# Fitting a nanobody to an acidic face of nitroreductase

How does a binder grip a surface that is both greasy and charged? This site on a bacterial nitroreductase mixes acidic side chains with hydrophobic ones, beside a strand offering backbone hydrogen bonds. Covering the greasy parts can bury charges that then need partners.

Target sequence: MNLKELIRSRRTIHQFKDEPVSWDLVEEALELSLWAPNHKLTEPWRYISANPEQRQQLVDLAVDLKKQKESEFSETKEKALRKKLSAPAHWIFLGISKSADPRTFEEDQATMACSVQIISLVLWEKGIGTKWSTGKFSIHPETYKILDISPDEIYLMGVLFIGIPDLIPAPPKKKAPGTFW

Starting nanobody: QVQLQESGGGLVQAGGSLRLSCAASGGNVILMVMAWFRQAPGKAREFAAGIRLALGITDYEDSVKGRFTISRDNAKNTMYLQMNSLKPEDTAVYYCAADHLSRGSNWRDPSDYAYWGKGTQVTVSS

Co-folded model of the target and the binder:
């Protein structure tokens, strides 16, 4: 697959098969993501994994947060959410080192977004889908505690779900941007 | 916070073998490179061996190549240095180092590593 085909075909995956993905493929994608452009060469990327116990705690947190927000969160909805969150083969939390300078902090967030796109394309070429989720559980104060990371040192930008696609969404319609010159 | 703990050092006669271990604990930041450095008395801390975790690529200082083997057990989050055919000049404090970034081909500079162990003494007697 050439680069243009890869870019046009990549989709965010919302439904994953409960199937394994080799960790070596994930590590390779993470290493390649470090080639993202990085103003002032701050090297802010911090990728964070969770062991099976921590992942279960994070699923429980996600469910609890939904229950607090929705007064009628049924047992059926809870089972569906737990199944959905458990299906991706890997969770990689996306963090950056914190900068006291607001402009540097903003630019470091941009380079993390570039890194995530590199990860998504590298994995997509191998038939592996991703979803960058910024739901409340992925950046919650309890999430920092579960992952044993300090909010004074690391700023979480969400979680990348990685897995084998169960459903590949149809591509959206795209319009050319040239009407703004 | 990531912590690194070395073990397996000790006294051995020339020609002998030792296996050093480095266990990583604390914090969930993914480590992408690990290495062993050594410091002989009165000398600077120098690169001995390194491993890039995603690619399995290893590098060795010329004086240890063929005698030392670096490896990793991903399940135990532990790096090893198998040291064979030890010589008196291998006597040093051996330090485990790690970083959350991969440096491509530049593995040998101690300043590129964010995390360090306290070191383990290796003494090779004649």
């Amino acid at each position: 697959m050439n680069l243009k085909e890869l870019i046009r075909s990549r989709r965010t995956i919302h439904q994953f098969k409960d199937e394994p993905v080799s960790w070596d493929l994930v590590e390779e994608a993470l290493e390649l993501s470090l080639w993202a452009p990085n103003h002032k060469l701050t090297e802010p990327w911090r990728y964070i994994s969770a062991n099976p116990e921590q992942r279960q705690q994070l699923v429980d947190l996600a469910v609890d947060l939904k229950k607090q927000k929705e007064s009628e969160f049924s047992e059926t909805k809870e089972k569906a959410l737990r199944k959905k969150l458990s299906a991706p083969a890997h969770w990689i939390f996306l963090g950056i080192s914190k900068s006291a300078d607001p402009r540097t902090f903003e630019e470091d967030q941009a380079t993390m977004a570039c890194s995530v796109q590199i990860i998504s394309l590298v994995l997509w070429e191998k038939g592996i889908g991703t979803k960058w989720s910024t739901g409340k559980f992925s950046i919650h104060p309890e999430t920092y505690k579960i992952l044993d990371i300090s909010p004074d040192e690391i700023y979480l930008m969400g979680v990348l779900f990685i897995g084998i696609p169960d459903l590949i969404p149809a591509p959206p319609k795209k319009k050319a941007p040239g009407t703004f010159w | 916070q990531v912590q690194l703990q070395e073990s397996g050092g000790g006294l051995v006669q020339a020609g002998g073998s030792l296996r050093l271990s480095c266990a990583a604990s604390g914090g969930n930041v993914i480590l992408m490179v690990m290495a062993w450095f050594r410091q002989a008395p009165g000398k600077a801390r120098e690169f001995a061996a390194g491993i890039r975790l995603a690619l399995g690529i290893t590098d060795y200082e010329d004086s240890v190549k063929g005698r030392f083997t670096i490896s990793r057990d991903n399940a135990k989050n532990t790096m090893y240095l198998q040291m064979n055919s030890l010589k008196p000049e291998d006597t040093a404090v051996y330090y485990c180092a790690a970083d959350h970034l991969s440096r491509g081909s530049n593995w040998r500079d101690p300043s590129d590593y964010a995390y360090w162990g306290k070191g383990t003494q290796v003494t090779v007697s004649s």

Every structure here, and every gain, loss or tie, is a computed estimate rather than a measurement. Numbering is sequential along each chain, not an antibody scheme. Each mutant is built on and compared with the current lead, initially the starting nanobody. Edited residues belong to the nanobody, and the partners they touch belong to the target.

## Gly26 to Glu, Ile30 to Asp, Leu55 to Gln

Gly26 has no steady partner, and Leu55 rests against Glu28. Ile30 touches Trp23, Tyr47 and Ser49, pairing backbones with Tyr47. What do more polar replacements do?

Result: The mutant is a far poorer predicted binder, with no reliable pose. Adding acids to an acidic site, one in a greasy spot, is a plausible cause.

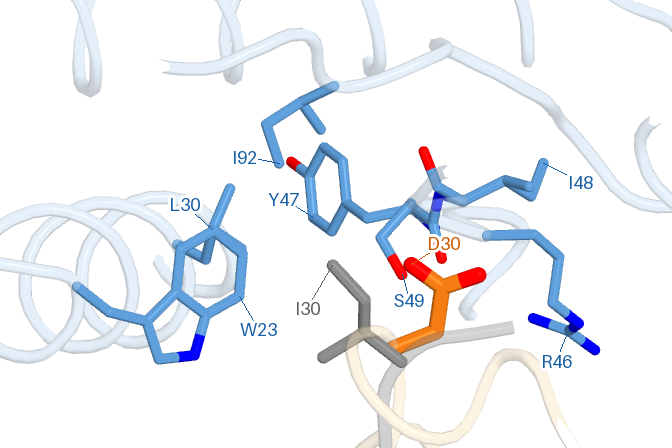
Ile30 to Asp, overlaid on the earlier pose near Trp23 and Tyr47, with the old side chain gray, the new one orange and target residues blue. Throughout, dashed lines are the polar contacts of just the one model drawn; the text goes by what most predictions agree on, which may be fewer bonds.

## Val29 to Leu, Ile30 to Arg, Ala54 to Leu

In CDR1, Val29 grazes Arg46, Tyr47, Ile48 and Ile154, while Ile30 lies against Trp23 and Tyr47. CDR2's Ala54 meets Glu27. How do larger side chains fare?

Result: The predicted effect is strongly negative, and placement is uncertain. Arginine may suit the hydrophobic patch no better than aspartate, though either leucine could contribute.

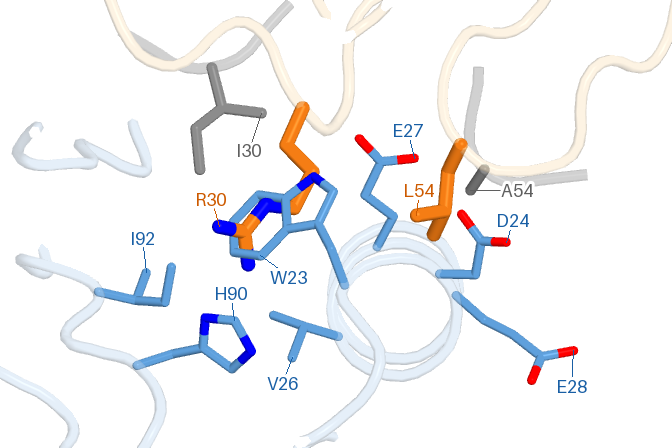
Ile30 to Arg and Ala54 to Leu, overlaid on the earlier pose near Trp23 and Glu27.

## Gly27 to Val, Arg52 to Gly, Ser102 to Val

Gly27's backbone hydrogen-bonds to Asp148. Glu31 forms a salt bridge with Arg52 and a hydrogen bond with Ser102. What happens with nonpolar substitutes?

Result: This is a much poorer predicted binder, lacking a dependable pose. The edits may leave Glu31's charge without partners.

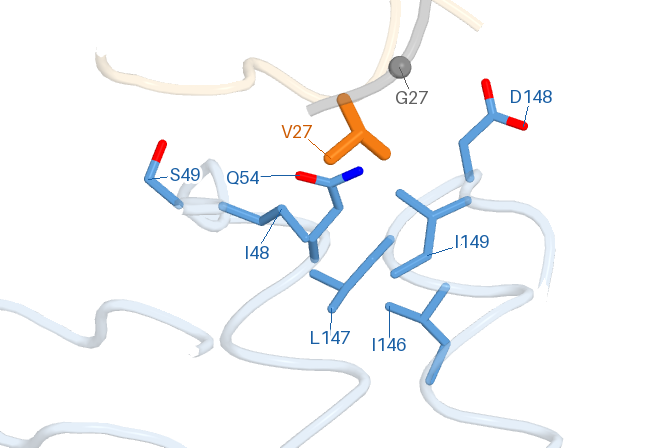
Gly27 to Val, near Leu147 and Asp148.

## Gly27 to Ser, Arg52 to Ser, Ser102 to Gly

The same contacts with Asp148 and Glu31 are in play. Can serine and glycine fill these positions?

Result: Again the predicted effect is strongly negative and the pose unresolved. Both mutants remove the side chains serving Glu31, but both also replace Gly27, so the cause stays open.

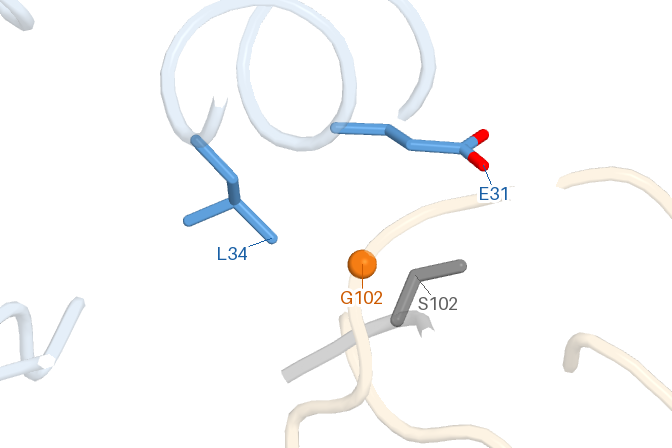
Ser102 to Gly, overlaid on the earlier pose near Glu31 and Leu34.

## Gly26 to Arg, Leu55 to Arg

Gly26 has no lasting contact, and Leu55 leans on Glu28. What does added positive charge do?

Result: The mutant is a better predicted binder and becomes the current lead. Arg26 forms a salt bridge with Asp148, Arg55 finds no steady partner, and the nanobody's Arg72 loses its bridge to Glu27. Better charge matching may explain the gain.

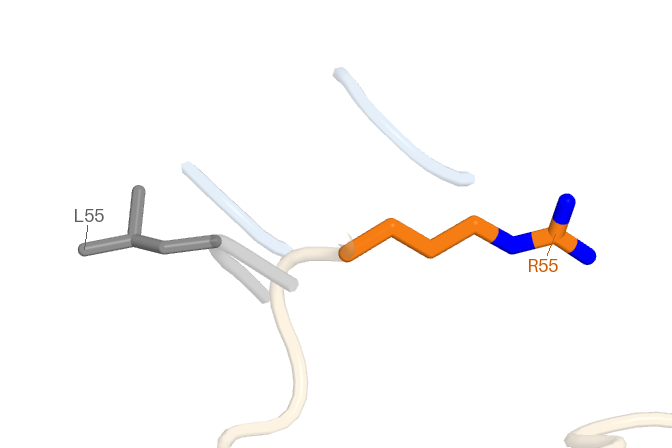
Leu55 to Arg, with the old binder overlaid on the new pose and no target residue close enough to draw.

## Ile30 to Ser, His100 to Phe

Ile30 pairs backbones with Tyr47 and touches Ser49. CDR3's His100 lies against Arg46 and hydrogen-bonds to it. Can these positions trade polarity?

Result: The predicted effect is sharply negative, with no trustworthy pose. Serine offers little hydrophobic surface, and phenylalanine cannot make histidine's hydrogen bond, so either could matter.

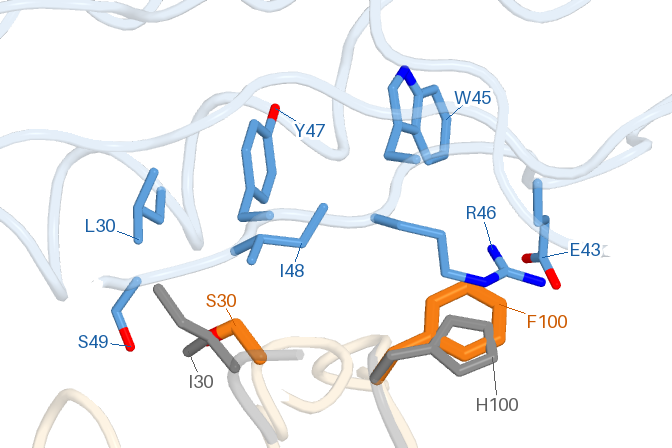
Ile30 to Ser and His100 to Phe, overlaid on the earlier pose near Arg46 and Tyr47.

## Val29 to Asn, Leu31 to Ile, Gly104 to Arg

Val29 only brushes the target around Ile48, and neither Leu31 nor Gly104 holds a contact. What comes of editing them?

Result: This better predicted binder becomes the current lead, in a shifted pose. Asn29 takes over from the nanobody's Asn28, pairing backbones with Ser49 and hydrogen-bonding to Gln54. Ile31 pairs with Tyr47's backbone and nestles against Trp23, Leu30 and Tyr47, while the nanobody's Ile30 moves to Ile149. Arg104 grazes Glu43.

CDR1 appears to slide by one residue, perhaps preserving its strand pairing while covering more hydrophobic surface.

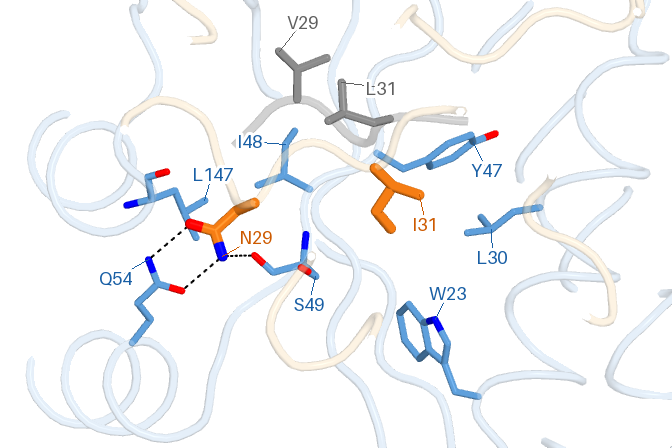
Val29 to Asn and Leu31 to Ile near Trp23, Tyr47 and Ser49, with the old binder overlaid on the new pose.

## Val33 to Tyr, Ile57 to Arg

Neither old residue touches the target consistently. What do an aromatic ring and another charge bring?

Result: The predicted effect is positive, and both edits join the current lead. Tyr33 lightly touches Glu31 and Leu34, while Arg57 has no steady partner. These faint contacts do not clearly explain the gain.

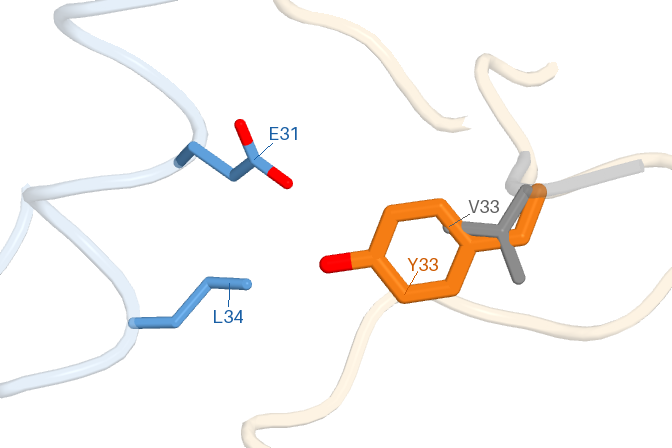
Val33 to Tyr, near Glu31 and Leu34.

## Arg55 to Phe, Arg57 to Val

Arg55 now lies against Asp24 in a salt bridge, while Arg57 remains unpaired. Do these charges matter?

Result: The predicted effect is neutral, so the current lead stays. Phe55 rests on Asp24 and Glu28, Val57 stays unengaged, and the nanobody's Leu53 gains a backbone hydrogen bond to Glu31. These new contacts may offset the lost bridge.

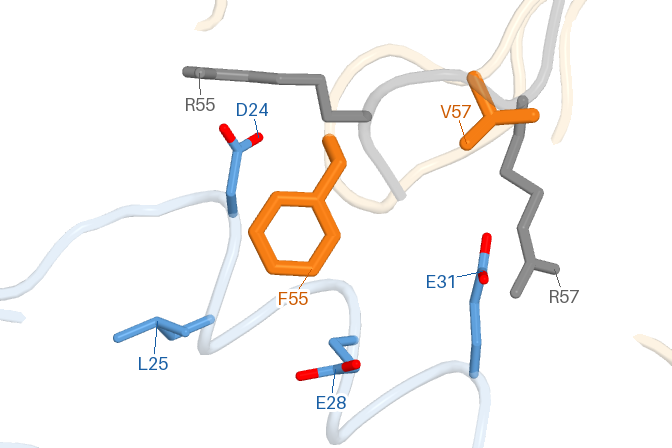
Arg55 to Phe and Arg57 to Val, with Asp24, Glu28 and Glu31.

## Asn29 to Ile, Arg55 to Leu, Leu101 to Phe

Asn29 hydrogen-bonds with Ser49, Gln54 and Leu147's backbone. Arg55 bridges to Asp24, and Leu101 touches Leu34 and Tyr47. How does a greasier interface fare?

Result: It makes a far poorer predicted binder, and the pose shifts. Ile29 meets Ile154, and the nanobody's Asn28 reclaims Ser49 and Gln54. Leu55 only skims Glu31, while Phe101 adds contacts with Leu30 and Glu31. Losing Asn29 probably lets CDR1 slip back toward its earlier alignment.

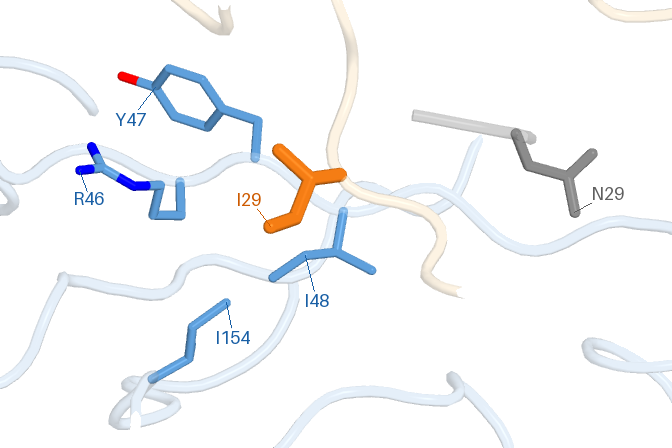
Asn29 to Ile near Ile48 and Ile154, with the old binder overlaid on the new pose.

## Ile30 to Ser, Tyr33 to Phe, Arg52 to Asp

Ile30 now sits against Ile149 and Ile154, Tyr33 brushes Glu31 and Leu34, and Arg52 bridges to Glu31. What follows from changing them together?

Result: The predicted effect is heavily negative, with no credible pose. Asp52 would probably repel Glu31, and Ser30 would give up hydrophobic contact.

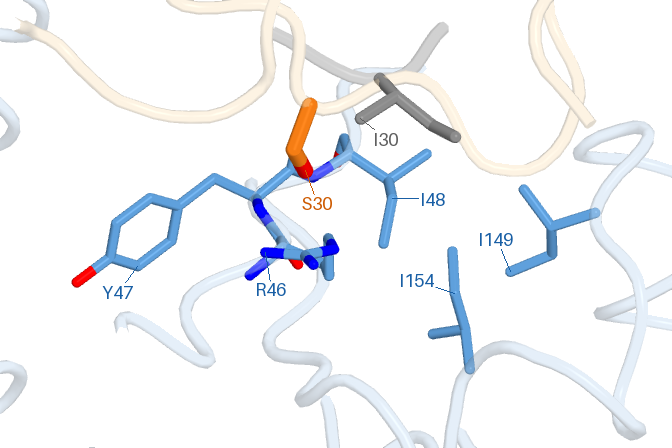
Ile30 to Ser, overlaid on the earlier pose near Ile149 and Ile154.

## Ile30 to Phe, Leu53 to Phe, Ser102 to Gly

Ile30 touches Ile149 and Ile154, Leu53 meets Glu27, and Ser102 grazes Leu34 and Glu43. Do aromatic rings and a more flexible CDR3 suit the site?

Result: The mutant is a poorer predicted binder. Phe30 additionally reaches Arg46 and Ile48, Phe53 adds a backbone hydrogen bond to Glu27, and Gly102 makes only faint contact. The nanobody's Arg104 gains a backbone hydrogen bond to Glu43. The contacts leave the decline unexplained.

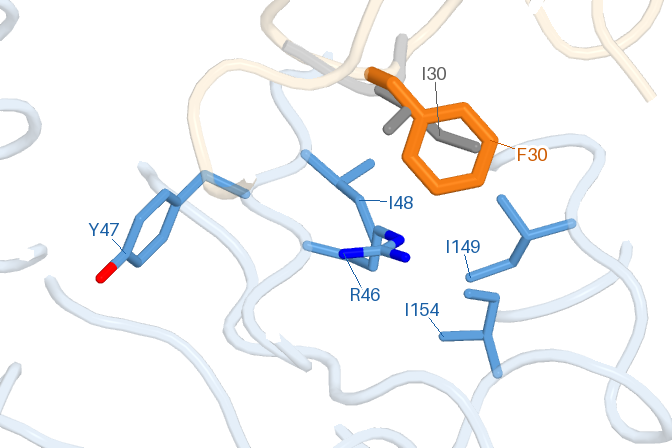
Ile30 to Phe, among Arg46, Ile48, Ile149 and Ile154.

## Gly27 to Ile, Tyr33 to Thr, Arg52 to Trp

Gly27 skims Asp148, Tyr33 skims Glu31 and Leu34, and Arg52 pairs with Glu31. How do the replacements compare?

Result: The predicted effect is negative and large. Ile27 brushes Gln54 and Asp148, Thr33 loses contact, and Trp52 merely grazes Glu31. The missing salt bridge is a likely contributor.

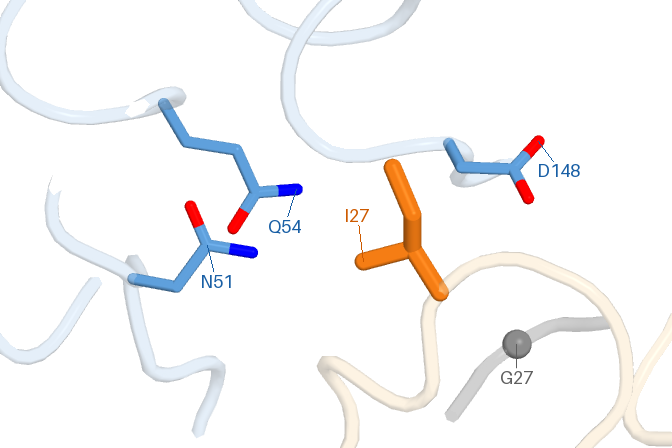
Gly27 to Ile near Gln54 and Asp148, with the old binder overlaid on the new pose.

## Asn29 to Pro, Ser102 to Asp, Arg103 to Leu

Asn29 bonds with Ser49 and Gln54, and Ser102 sits loosely by Glu43. Arg103 lies across Leu34 and Trp35, hydrogen-bonding to Leu34's backbone. What happens when both loops change?

Result: A much poorer predicted binder emerges, without a reliable pose. Proline lacks a backbone NH for strand pairing, Asp102 may repel Glu43, and leucine cannot replace arginine's hydrogen bond.

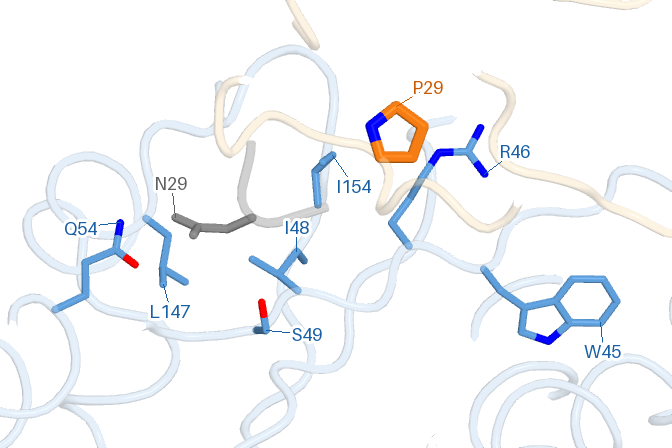
Asn29 to Pro, overlaid on the earlier pose near Ser49 and Gln54.

## Asp99 to Arg, Asp109 to Lys, Tyr113 to Ala

None of these CDR3 residues has a steady target partner. Does their chemistry count?

Result: The predicted effect is positive, making this the current lead. Only Arg99 reaches the target, brushing Glu43. The nanobody's Asn28 gains contacts with Asp148 and Ile149, while Asn29 loses a hydrogen bond to Ser49. Swapping acids for bases may improve long-range attraction.

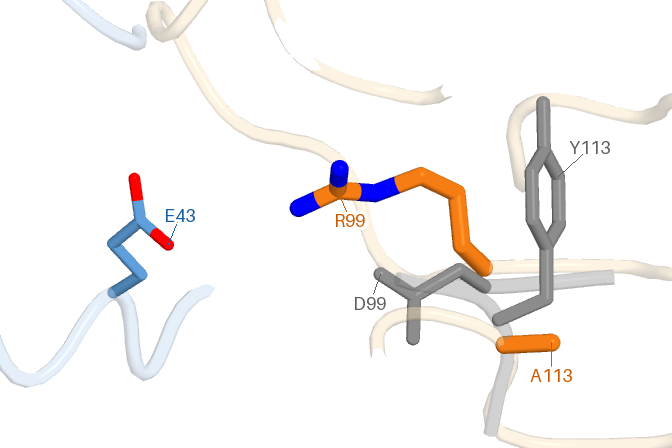
Asp99 to Arg and Tyr113 to Ala, with Glu43.

## What this target wants

That last mutant is the best overall, a far better predicted binder than the start, with a confidently modelled interface.

Final nanobody: QVQLQESGGGLVQAGGSLRLSCAASRGNNIIMYMAWFRQAPGKAREFAAGIRLARGRTDYEDSVKGRFTISRDNAKNTMYLQMNSLKPEDTAVYYCAARHLSRRSNWRKPSDAAYWGKGTQVTVSS

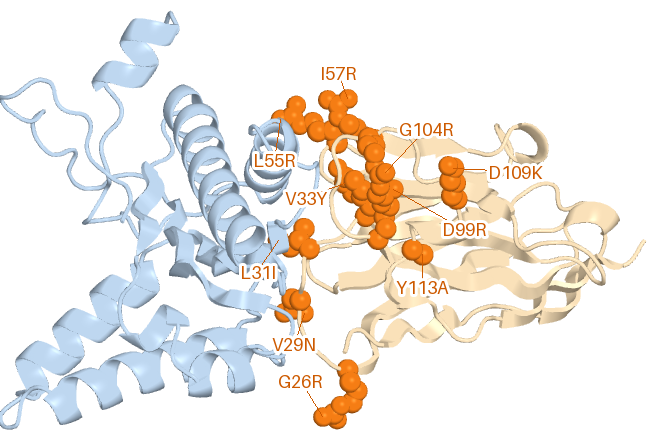
The final complex, with the target pale blue, the nanobody pale orange and side chains that differ from the start as orange spheres.

The predictions favor a CDR1 that pairs with the target's strand. Polar Asn29 serves the target's Ser49 and Gln54, and hydrophobic Ile31 covers its Trp23, Leu30 and Tyr47. In CDR3, they favor greasy Leu101 against the target's Leu34 and Tyr47, His100 beside its Arg46, and long, basic Arg103 across its Leu34 and Trp35.

Around that core, the models prefer partners for the target's acids. The nanobody's Tyr33 ends up hydrogen-bonding to Glu31, while its Ser102 and Arg104 engage Glu43. Added positive charge accompanies every predicted gain, though Arg55 and Arg57 appear replaceable.

The predictions discourage adding acids, or replacing the nanobody's Gly27, Asn29, Ile30 or Arg52, even though Ile30 and Arg52 are not among the final model's main contacts. Because every mutant combines edits, these preferences remain inferences.